Side-chain changes in a nanobody directed at an AraC family regulator

The site on this target, an AraC family transcriptional regulator from Capnocytophaga, poses a problem of mixed chemistry. Its helices and loops present aromatic and aliphatic side chains alongside charged ones. A binder must cover the nonpolar surface without crowding it, while leaving nearby charges and backbone groups with either a partner or access to water.

The target sequence, which may be one domain of the protein, is: MPNADLDLILRKEVEKIFGKSVKDKPDSELLSDRISEEIREQISSQTIRRFWKLIQNGSNISPQTKDIFCRYIGFNDFKAFAENVQNNRVNTYDFSFLGNWQTISKYDKPL

The starting nanobody is: QVQLQESGGGLVQAGGSLRLSCTYSGQTRGIRLMGWFRQAPGKERETVATIMTVLDPTQYADAVKGRFTISRDNAKDTVYLEMNSLKPEDTAVYYCASRSQVTDPNAYANWGQGTQVTVSS

Folding the sequences together gives this model.
Amino acid sequence: MPNADLDLILRKEVEKIFGKSVKDKPDSELLSDRISEEIREQISSQTIRRFWKLIQNGSNISPQTKDIFCRYIGFNDFKAFAENVQNNRVNTYDFSFLGNWQTISKYDKPL
Amino acid sequence: QVQLQESGGGLVQAGGSLRLSCTYSGQTRGIRLMGWFRQAPGKERETVATIMTVLDPTQYADAVKGRFTISRDNAKDTVYLEMNSLKPEDTAVYYCASRSQVTDPNAYANWGQGTQVTVSS
């Protein structure tokens, strides 16, 4: 499928990780807080409302903002996300980075 | 937090097959990345295969490409490693791990206790 609606797919995948649909201002505020908590990057509630088209006068969001949404769901940036959707390929994230998972954890080993 | 438990290891002859399972529980909503790792005696732990929980992209170490398959069953909160055409070099303790962060190199992972795979000639 050569021309998927990538923004629509990105919204859906963010909602899957978030655990609910983003339908109003309280949802947008909660998602903003969740992104800050989980990846330590900032997107305002208003920017979320623009991307979810909850504001009549919505403008396009910046490429940097799309990258933050993509990092929230686990991709390095929007390019990596798009490649996974459009090409249906495996091997679209940095395996060498992921292969060096730190063995020293705050919780070390189970038990 | 996230708890991981591996199963399915054992003794198998070269050329044989095994399927490892890793069940995960706890605060699993935040998992973005899971993987299988192995450590042979006297060697450092190495990545075998990884899978993201979004769109399920996978990656494999060169040594196992074409022989091993990682997959996920979201309904059962389980990640599998299907191991085919096993070689004595695949003998190791196999570990399951999960991360809530993919892009932060300093993020911690949760680890299982491991399951032994022994491949005899």
């Amino acid at each position: 499928m050569p021309n998927a609606d990538l923004d629509l797919i990105l919204r859906k995948e963010v909602e899957k990780i978030f655990g609910k649909s983003v339908k109003d201002k309280p949802d947008s505020e909660l998602l903003s807080d969740r992104i800050s908590e989980e990846i330590r990057e900032q997107i305002s509630s208003q920017t979320i409302r623009r991307f979810w088209k909850l504001i009549q006068n919505g403008s396009n969001i910046s490429p940097q903002t799309k990258d933050i949404f993509c990092r929230y769901i686990g991709f390095n940036d929007f390019k990596a996300f798009a490649e996974n959707v459009q090409n249906n390929r495996v091997n679209t994230y940095d395996f060498s980075f992921l292969g060096n998972w730190q063995t020293i954890s705050k919780y070390d080993k189970p038990l | 937090q996230v708890q991981l438990q591996e199963s399915g290891g054992g003794l198998v002859q070269a050329g044989g097959s095994l399927r490892l399972s890793c069940t995960y529980s706890g605060q699993t909503r935040g998992i973005r990345l899971m993987g299988w790792f192995r450590q042979a005696p006297g060697k450092e732990r190495e990545t075998v295969a990884t899978i993201m929980t979004v769109l399920d992209p996978t990656q494999y170490a060169d040594a196992v490409k074409g022989r091993f398959t990682i997959s996920r069953d979201n309904a059962k909160d389980t990640v599998y490693l299907e191991m085919n055409s096993l070689k004595p070099e695949d003998t190791a303790v196999y570990y399951c791990a999960s991360r809530s962060q993919v892009t932060d190199p300093n993020a911690y992972a949760n680890w299982g206790q491991g399951t032994q795979v022994t491949v005899s000639s």

Residues are numbered sequentially along each chain, rather than by an antibody scheme. All structures and binding outcomes here are computational estimates, and none has been measured.

In the starting model, the binder's CDR1 arginines meet target Glu38, its CDR2 lies across target Phe75 and Tyr93, and residues from CDR1, CDR2, CDR3 and the framework surround target Trp101. Each step makes changes to the incumbent, the best design so far, and is judged against it.

1. The changes V54L, S98N and Y108L are computed to be strongly unfavorable. In the incumbent, binder Val54 in CDR2 fits against target Glu13, Ile17, Ile73 and Phe75. In CDR3, Ser98 only grazes target Trp101, while Tyr108 rests on target Ile104 and Ser105. The variant cannot be placed reliably on the target. Leucine may be too long for the space at 54, but any of the three could be responsible.

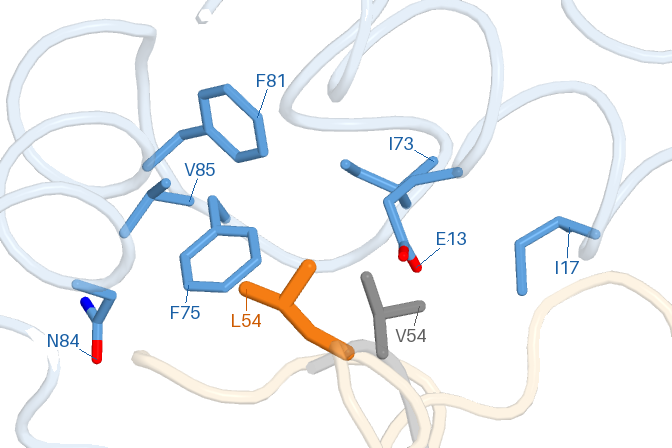
V54L is shown with the old side chain in gray, the new in orange, and target residues including Glu13, Ile17 and Phe75 in blue. Here and below, any dashes link polar atoms that lie close in one sampled model; the description keeps to bonds found in a majority of the models.

2. With R29H, M52H and V102F, predicted binding is greatly reduced. Binder Arg29 in CDR1 forms a salt bridge with target Glu38, despite lying near target Arg34. Binder Met52 in CDR2 covers target Gly74, Phe75 and Tyr93, and Val102 in CDR3 also meets that glycine. No dependable complex emerges. Histidine is mostly neutral and fairly rigid, so it plausibly replaces neither arginine's charge nor methionine's adaptable nonpolar chain.

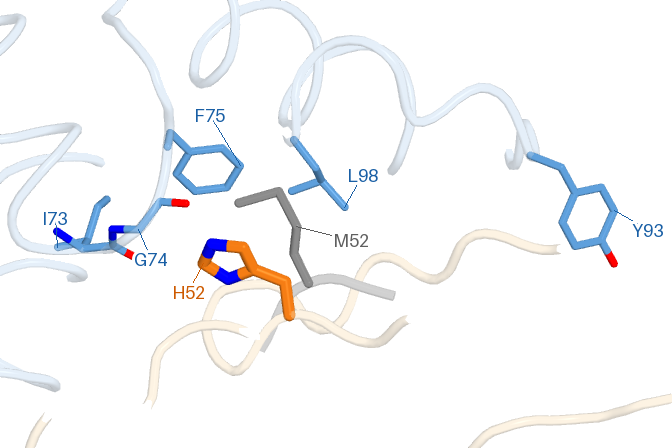
M52H is shown near target Gly74, Phe75 and Tyr93.

3. Combining R32D, L55M and R99Q greatly reduces predicted binding. Binder Arg32 in CDR1 pairs with target Glu38 and hydrogen-bonds to the backbone of target Tyr72. Binder Leu55 in CDR2 contacts target Phe75, Phe81 and Asn84, and Arg99 in CDR3 lies against target Trp101. The variant's placement is uncertain. Aspartate at 32 would face a like charge, which makes it a reasonable suspect, though it is not tested alone.

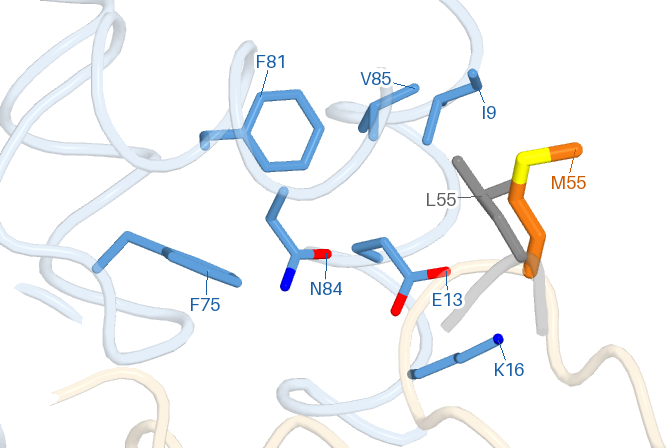
L55M is shown near target Phe75, Phe81 and Asn84.

4. The pair R32L and M52V is computed to be highly unfavorable, and yields no trustworthy pose. Leucine at binder position 32 can supply neither the salt bridge to target Glu38 nor the side-chain hydrogen bond to target Tyr72. Valine keeps position 52 nonpolar but has less reach toward target Phe75 and Tyr93. Read with step 3, this suggests that removing the arginine may be costly even without a charge reversal.

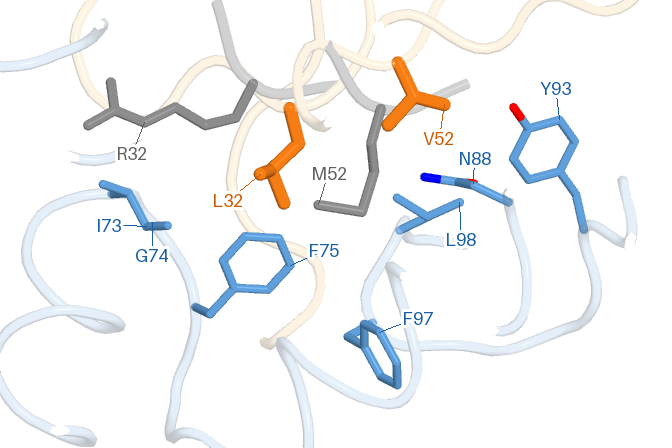
M52V and R32L are shown with target Ile73, Gly74, Phe75 and Tyr93.

5. Predicted binding is sharply reduced by L55V with Y108W. Both changes preserve chemical class but alter shape. Valine shortens the binder side chain that reaches target Phe75 and Phe81, while tryptophan enlarges the ring beside target Ile104 and Ser105. A poorer fit at either place is possible, but the modelled complex is too uncertain to distinguish them.

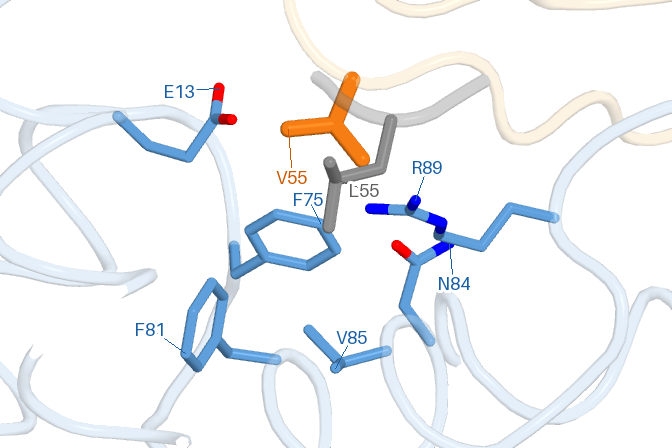
L55V is shown near target Phe75, Phe81 and Asn84.

6. The set L55K, T58M and Y108T is computed to be very unfavorable. Lysine brings a charge to the binder position facing target Phe75 and Phe81, where shedding water would probably be expensive. Binder Thr58 in CDR2 only skims target Val90, Asn91 and Tyr93, and threonine at 108 removes the ring beside target Ile104. No reliable pose shows what the new side chains do.

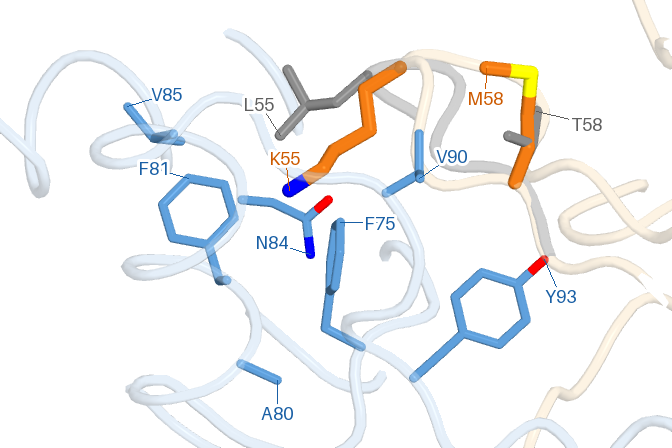
L55K and T58M, with the variant laid onto the earlier design's pose, are shown near target Phe75, Phe81 and Tyr93.

7. Q59L, Q101Y and V102F together reduce predicted binding. The binder shifts, and its new Phe102 extends from target Gly74 to Phe75, Asn76 and Phe97. However, binder Gln59 in CDR2 and Gln101 in CDR3 had hydrogen-bonded to the backbones of target Tyr93 and Glu38, respectively, and both bonds disappear. Leu59 merely brushes target Phe95, while Tyr101 settles against target Ile39. The added packing, and a new bond from binder Arg99 to the backbone of target Asn100, apparently fail to repay those losses.

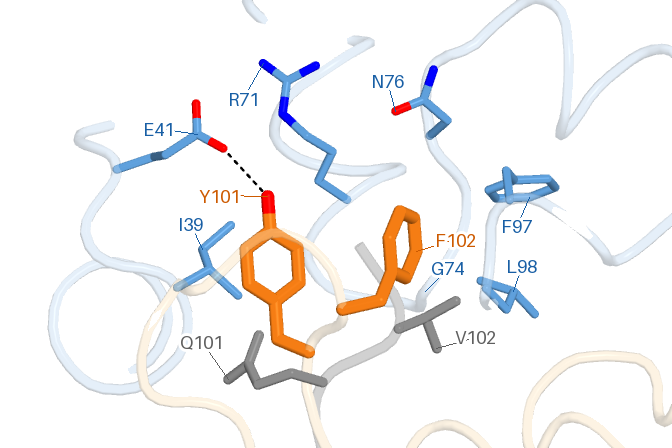
V102F and Q101Y are shown with target Ile39, Gly74, Asn76 and Phe97.

8. After L33A and I51L, predicted binding is much reduced, and the binder's position is unresolved. Binder Leu33 in CDR1 sits against target Leu98 and Trp101, whereas Ile51 in CDR2 hardly reaches target Tyr93. Alanine probably leaves a gap in a nonpolar cluster, although the change at 51 could also disturb the loop.

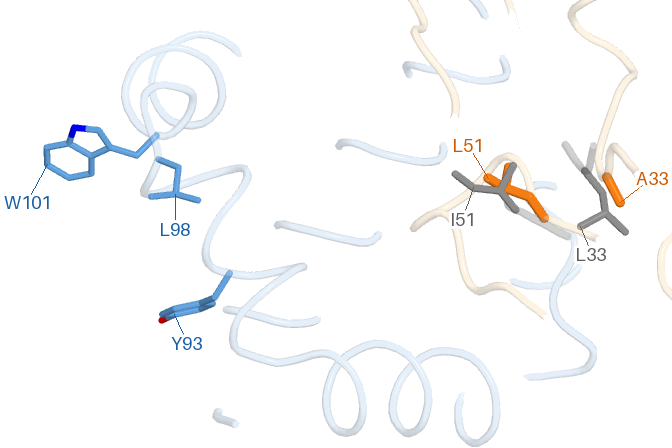
L33A and I51L are shown with target Tyr93, Leu98 and Trp101.

9. The pair P57S and V102I is computed to be favorable. In CDR2, serine gives up proline's packing with target Phe75, Asn84 and Tyr93 but hydrogen-bonds to target Asn88. Binder Ile102 contacts target Phe75 as well as Gly74, and forms a backbone-to-backbone hydrogen bond with the glycine. As the pose shifts, binder Thr53 reaches target Ile17 and the backbone of binder Leu55 bonds to target Glu13, while Met52 and Val54 lose some packing. A freer loop and one extra carbon may together allow a better seating. Both changes are carried forward in the new incumbent.

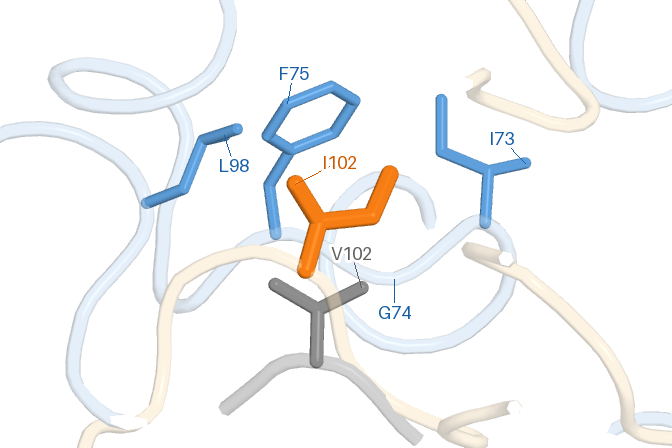
V102I is shown near target Ile73, Gly74 and Phe75.

10. Introducing T50W and R99E greatly reduces predicted binding. Binder Thr50 in CDR2 now lies only loosely against target Phe95, Leu98 and Trp101. Tryptophan there engages Phe95, but Glu99 retains little of the arginine's contact with target Trp101. The pose moves, separating binder Thr47 from target Phe95 and binder Thr53 from target Ile17. The bulky ring may displace the binder, and a carboxylate is a poor partner for an aromatic face.

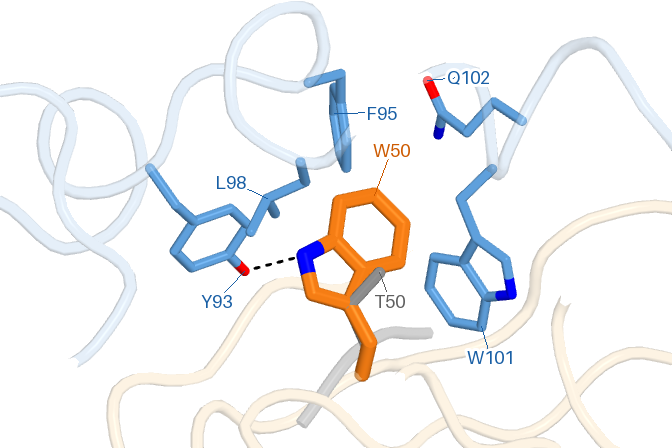
T50W is shown near target Phe95, Leu98 and Trp101.

11. With T53V, Y108F and A109I, predicted binding is essentially unchanged. Valine at 53 in CDR2 keeps threonine's contact with target Ile17. In CDR3, Ile109 meets target Trp101 and Gln102 more fully than alanine did, but Phe108 loses the contact that tyrosine now makes with target Lys109. Binder Trp111 also leaves target Thr103. Gains and losses may cancel, and the incumbent stays.

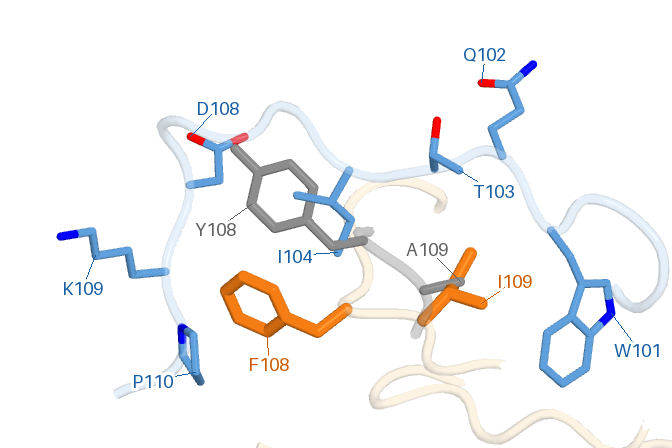
A109I and Y108F are shown with target Trp101, Gln102, Ile104 and Lys109.

12. T53W, R99S and Y108E improve predicted binding. Binder Trp53 keeps the contact with target Ile17, and Ser99 still touches target Trp101, so a positive charge at 99 appears dispensable. Binder Glu108 gives up tyrosine's packing with target Lys109 and only grazes target Asn100. Elsewhere, binder Arg29 gains a salt bridge with target Glu37. That bridge and the larger nonpolar surface at 53 may help, but the contacts single out no change. All three pass into the new incumbent.

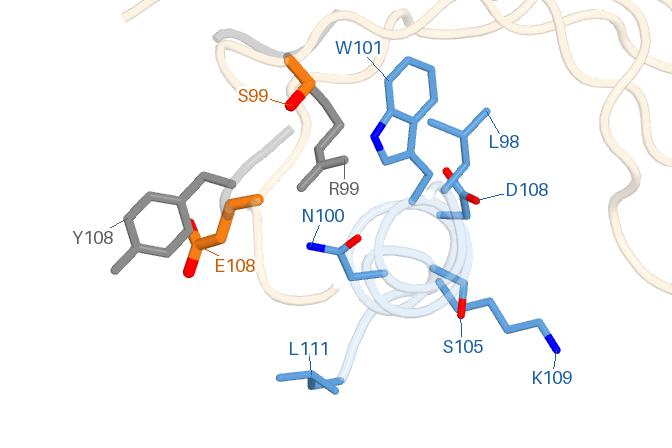
Y108E and R99S are shown with target Asn100, Trp101 and Lys109.

13. The combination M34Y, V54W and Q59L is computed to be strongly unfavorable, with no credible pose. Binder Met34 in CDR1 makes only marginal contact with target Trp101. Binder Val54 fits among target Glu13, Ile17 and Phe75, where tryptophan may lack room, as leucine may have in step 1. Leucine at 59 again removes the amide that bonds to the backbone of target Tyr93.

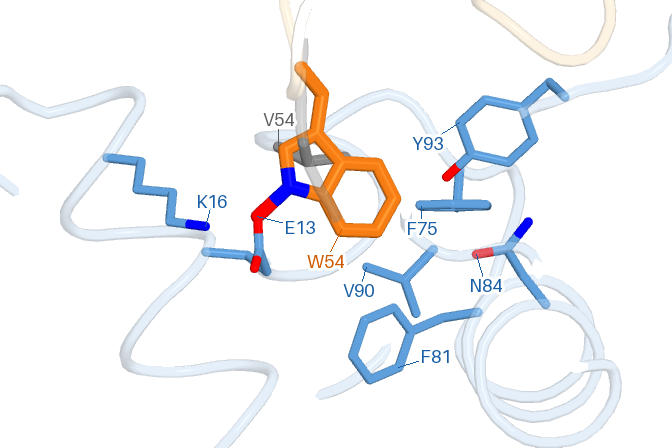
V54W is shown near target Glu13, Lys16 and Phe75.

14. Predicted binding is reduced by S57P, S99R and I102L. Binder Arg99 meets target Trp101, as serine did. Leu102 keeps the backbone bond to target Gly74 but loses target Phe97, which isoleucine reaches in the incumbent. Binder Ser57 by now only brushes target Asn88 and Tyr93, and proline makes no stable contact. Two neighboring interactions also vanish: the backbone bond from binder Leu55 to target Asn88, and a salt bridge from binder Asp56 to target Lys16.

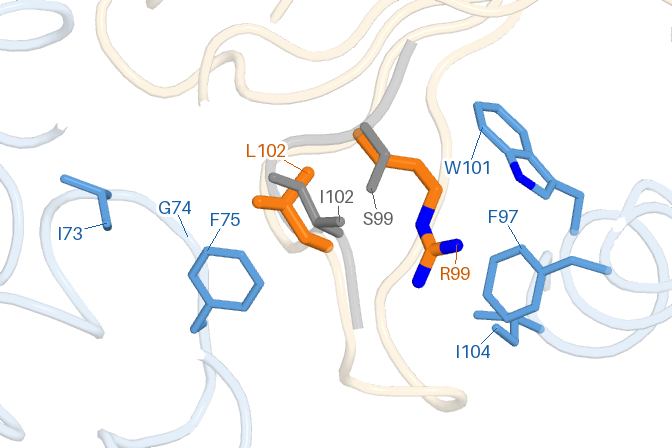
I102L and S99R are shown with target Gly74, Phe75, Phe97 and Trp101.

15. S57P with I102V, which reverses step 9, is computed to be unfavorable. Binder Val102 retains target Gly74 and Phe75 but falls short of Phe97. Pro57 again lacks a steady partner, and the same interactions of binder Leu55 and Asp56 are lost, this time with Ser99 intact. Proline is common to both steps, suggesting that its constrained backbone misaligns its neighbors. Its effect cannot be separated from that of losing isoleucine.

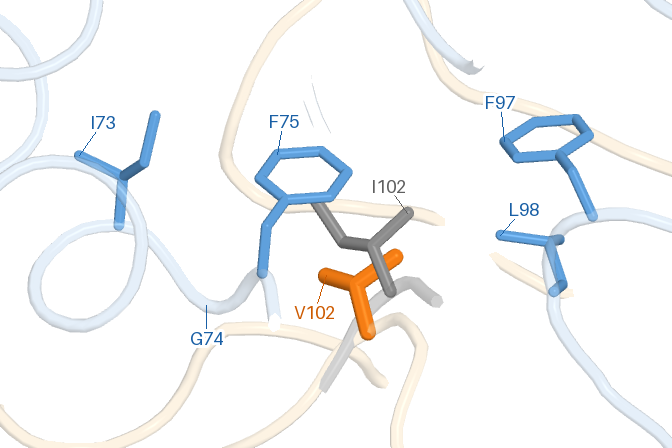
I102V is shown near target Gly74, Phe75 and Phe97.

16. Under L55Q and I102L, predicted binding is greatly reduced. Binder Leu55 nestles against target Glu13, Phe75, Asn84 and Val85, with backbone bonds to Glu13 and Asn88. Glutamine holds none of these steadily. The pose shifts, Leu102 keeps only target Gly74, and binder Arg32 and Thr47 lose packing. The spread of these losses suggests that Leu55 helps to position the whole binder.

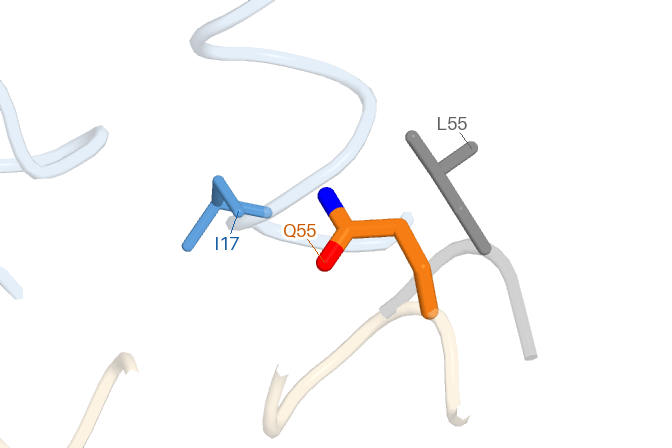
L55Q is shown with target Ile17, with the old binder laid onto the new pose.

17. The changes L55S and A107F are computed to be highly unfavorable. Binder Ser55 loses leucine's contacts and only skims target Tyr93. In CDR3, position 107 trades a faint contact with target Asn100 for an equally faint one with Ile104. Binder Trp53 and Val54 lose target Ile17 and Phe75, respectively, and the bridge from binder Arg29 to target Glu38 breaks. Serine is probably too small and polar to anchor CDR2.

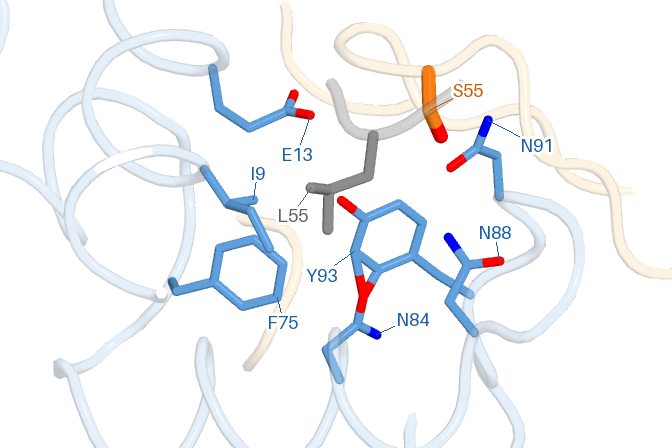
L55S is shown with target Glu13, Phe75, Asn84 and Tyr93.

The best design overall is the incumbent from step 12, carrying T53W, P57S, R99S, V102I and Y108E. Its interface is modelled with confidence, and its predicted binding is greatly improved over the start.

Its sequence is: QVQLQESGGGLVQAGGSLRLSCTYSGQTRGIRLMGWFRQAPGKERETVATIMWVLDSTQYADAVKGRFTISRDNAKDTVYLEMNSLKPEDTAVYYCASSSQITDPNAEANWGQGTQVTVSS

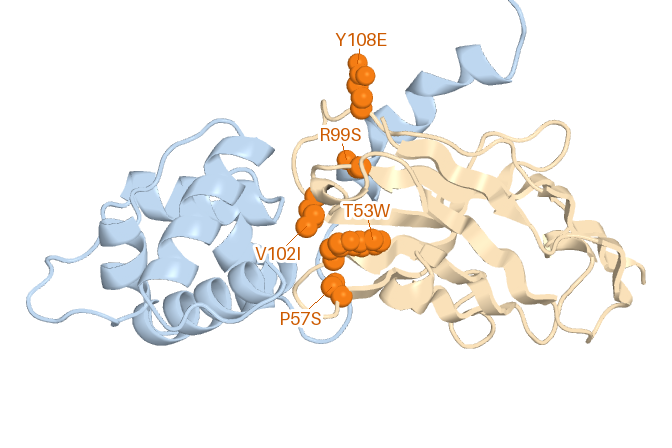
The whole final complex is shown with the target in pale blue, the binder in pale orange, and side chains that differ from the start as orange spheres.

What this target wants from a binder must be inferred, since no change is tested alone. The predictions favor closely fitted nonpolar side chains around target Phe75: Val54, Leu55 and Met52 from CDR2, and Ile102 from CDR3, which also reaches target Phe97. Every variant lacking Leu55 fares much worse, whether the replacement is nonpolar, polar or charged. Target Trp101 is enclosed by binder Leu33, Phe37, Ala97, Ser99 and Trp111, and target Ile17 accepts a side chain as large as tryptophan at binder position 53.

Around this core, the predictions favor binder Arg29 and Arg32 facing the acidic patch of target Glu37 and Glu38, and binder Asp56 opposite target Lys16. They also favor hydrogen bonds to the target backbone, from binder Gln59 to Tyr93, Ile102 to Gly74, and Thr103 to Asn76. Serine suits binder position 57, and position 108 need not be aromatic. The models argue against removing the CDR1 arginines or the Gln59 amide, shrinking Leu33, restoring proline at 57, and adding bulk at 50 or 54.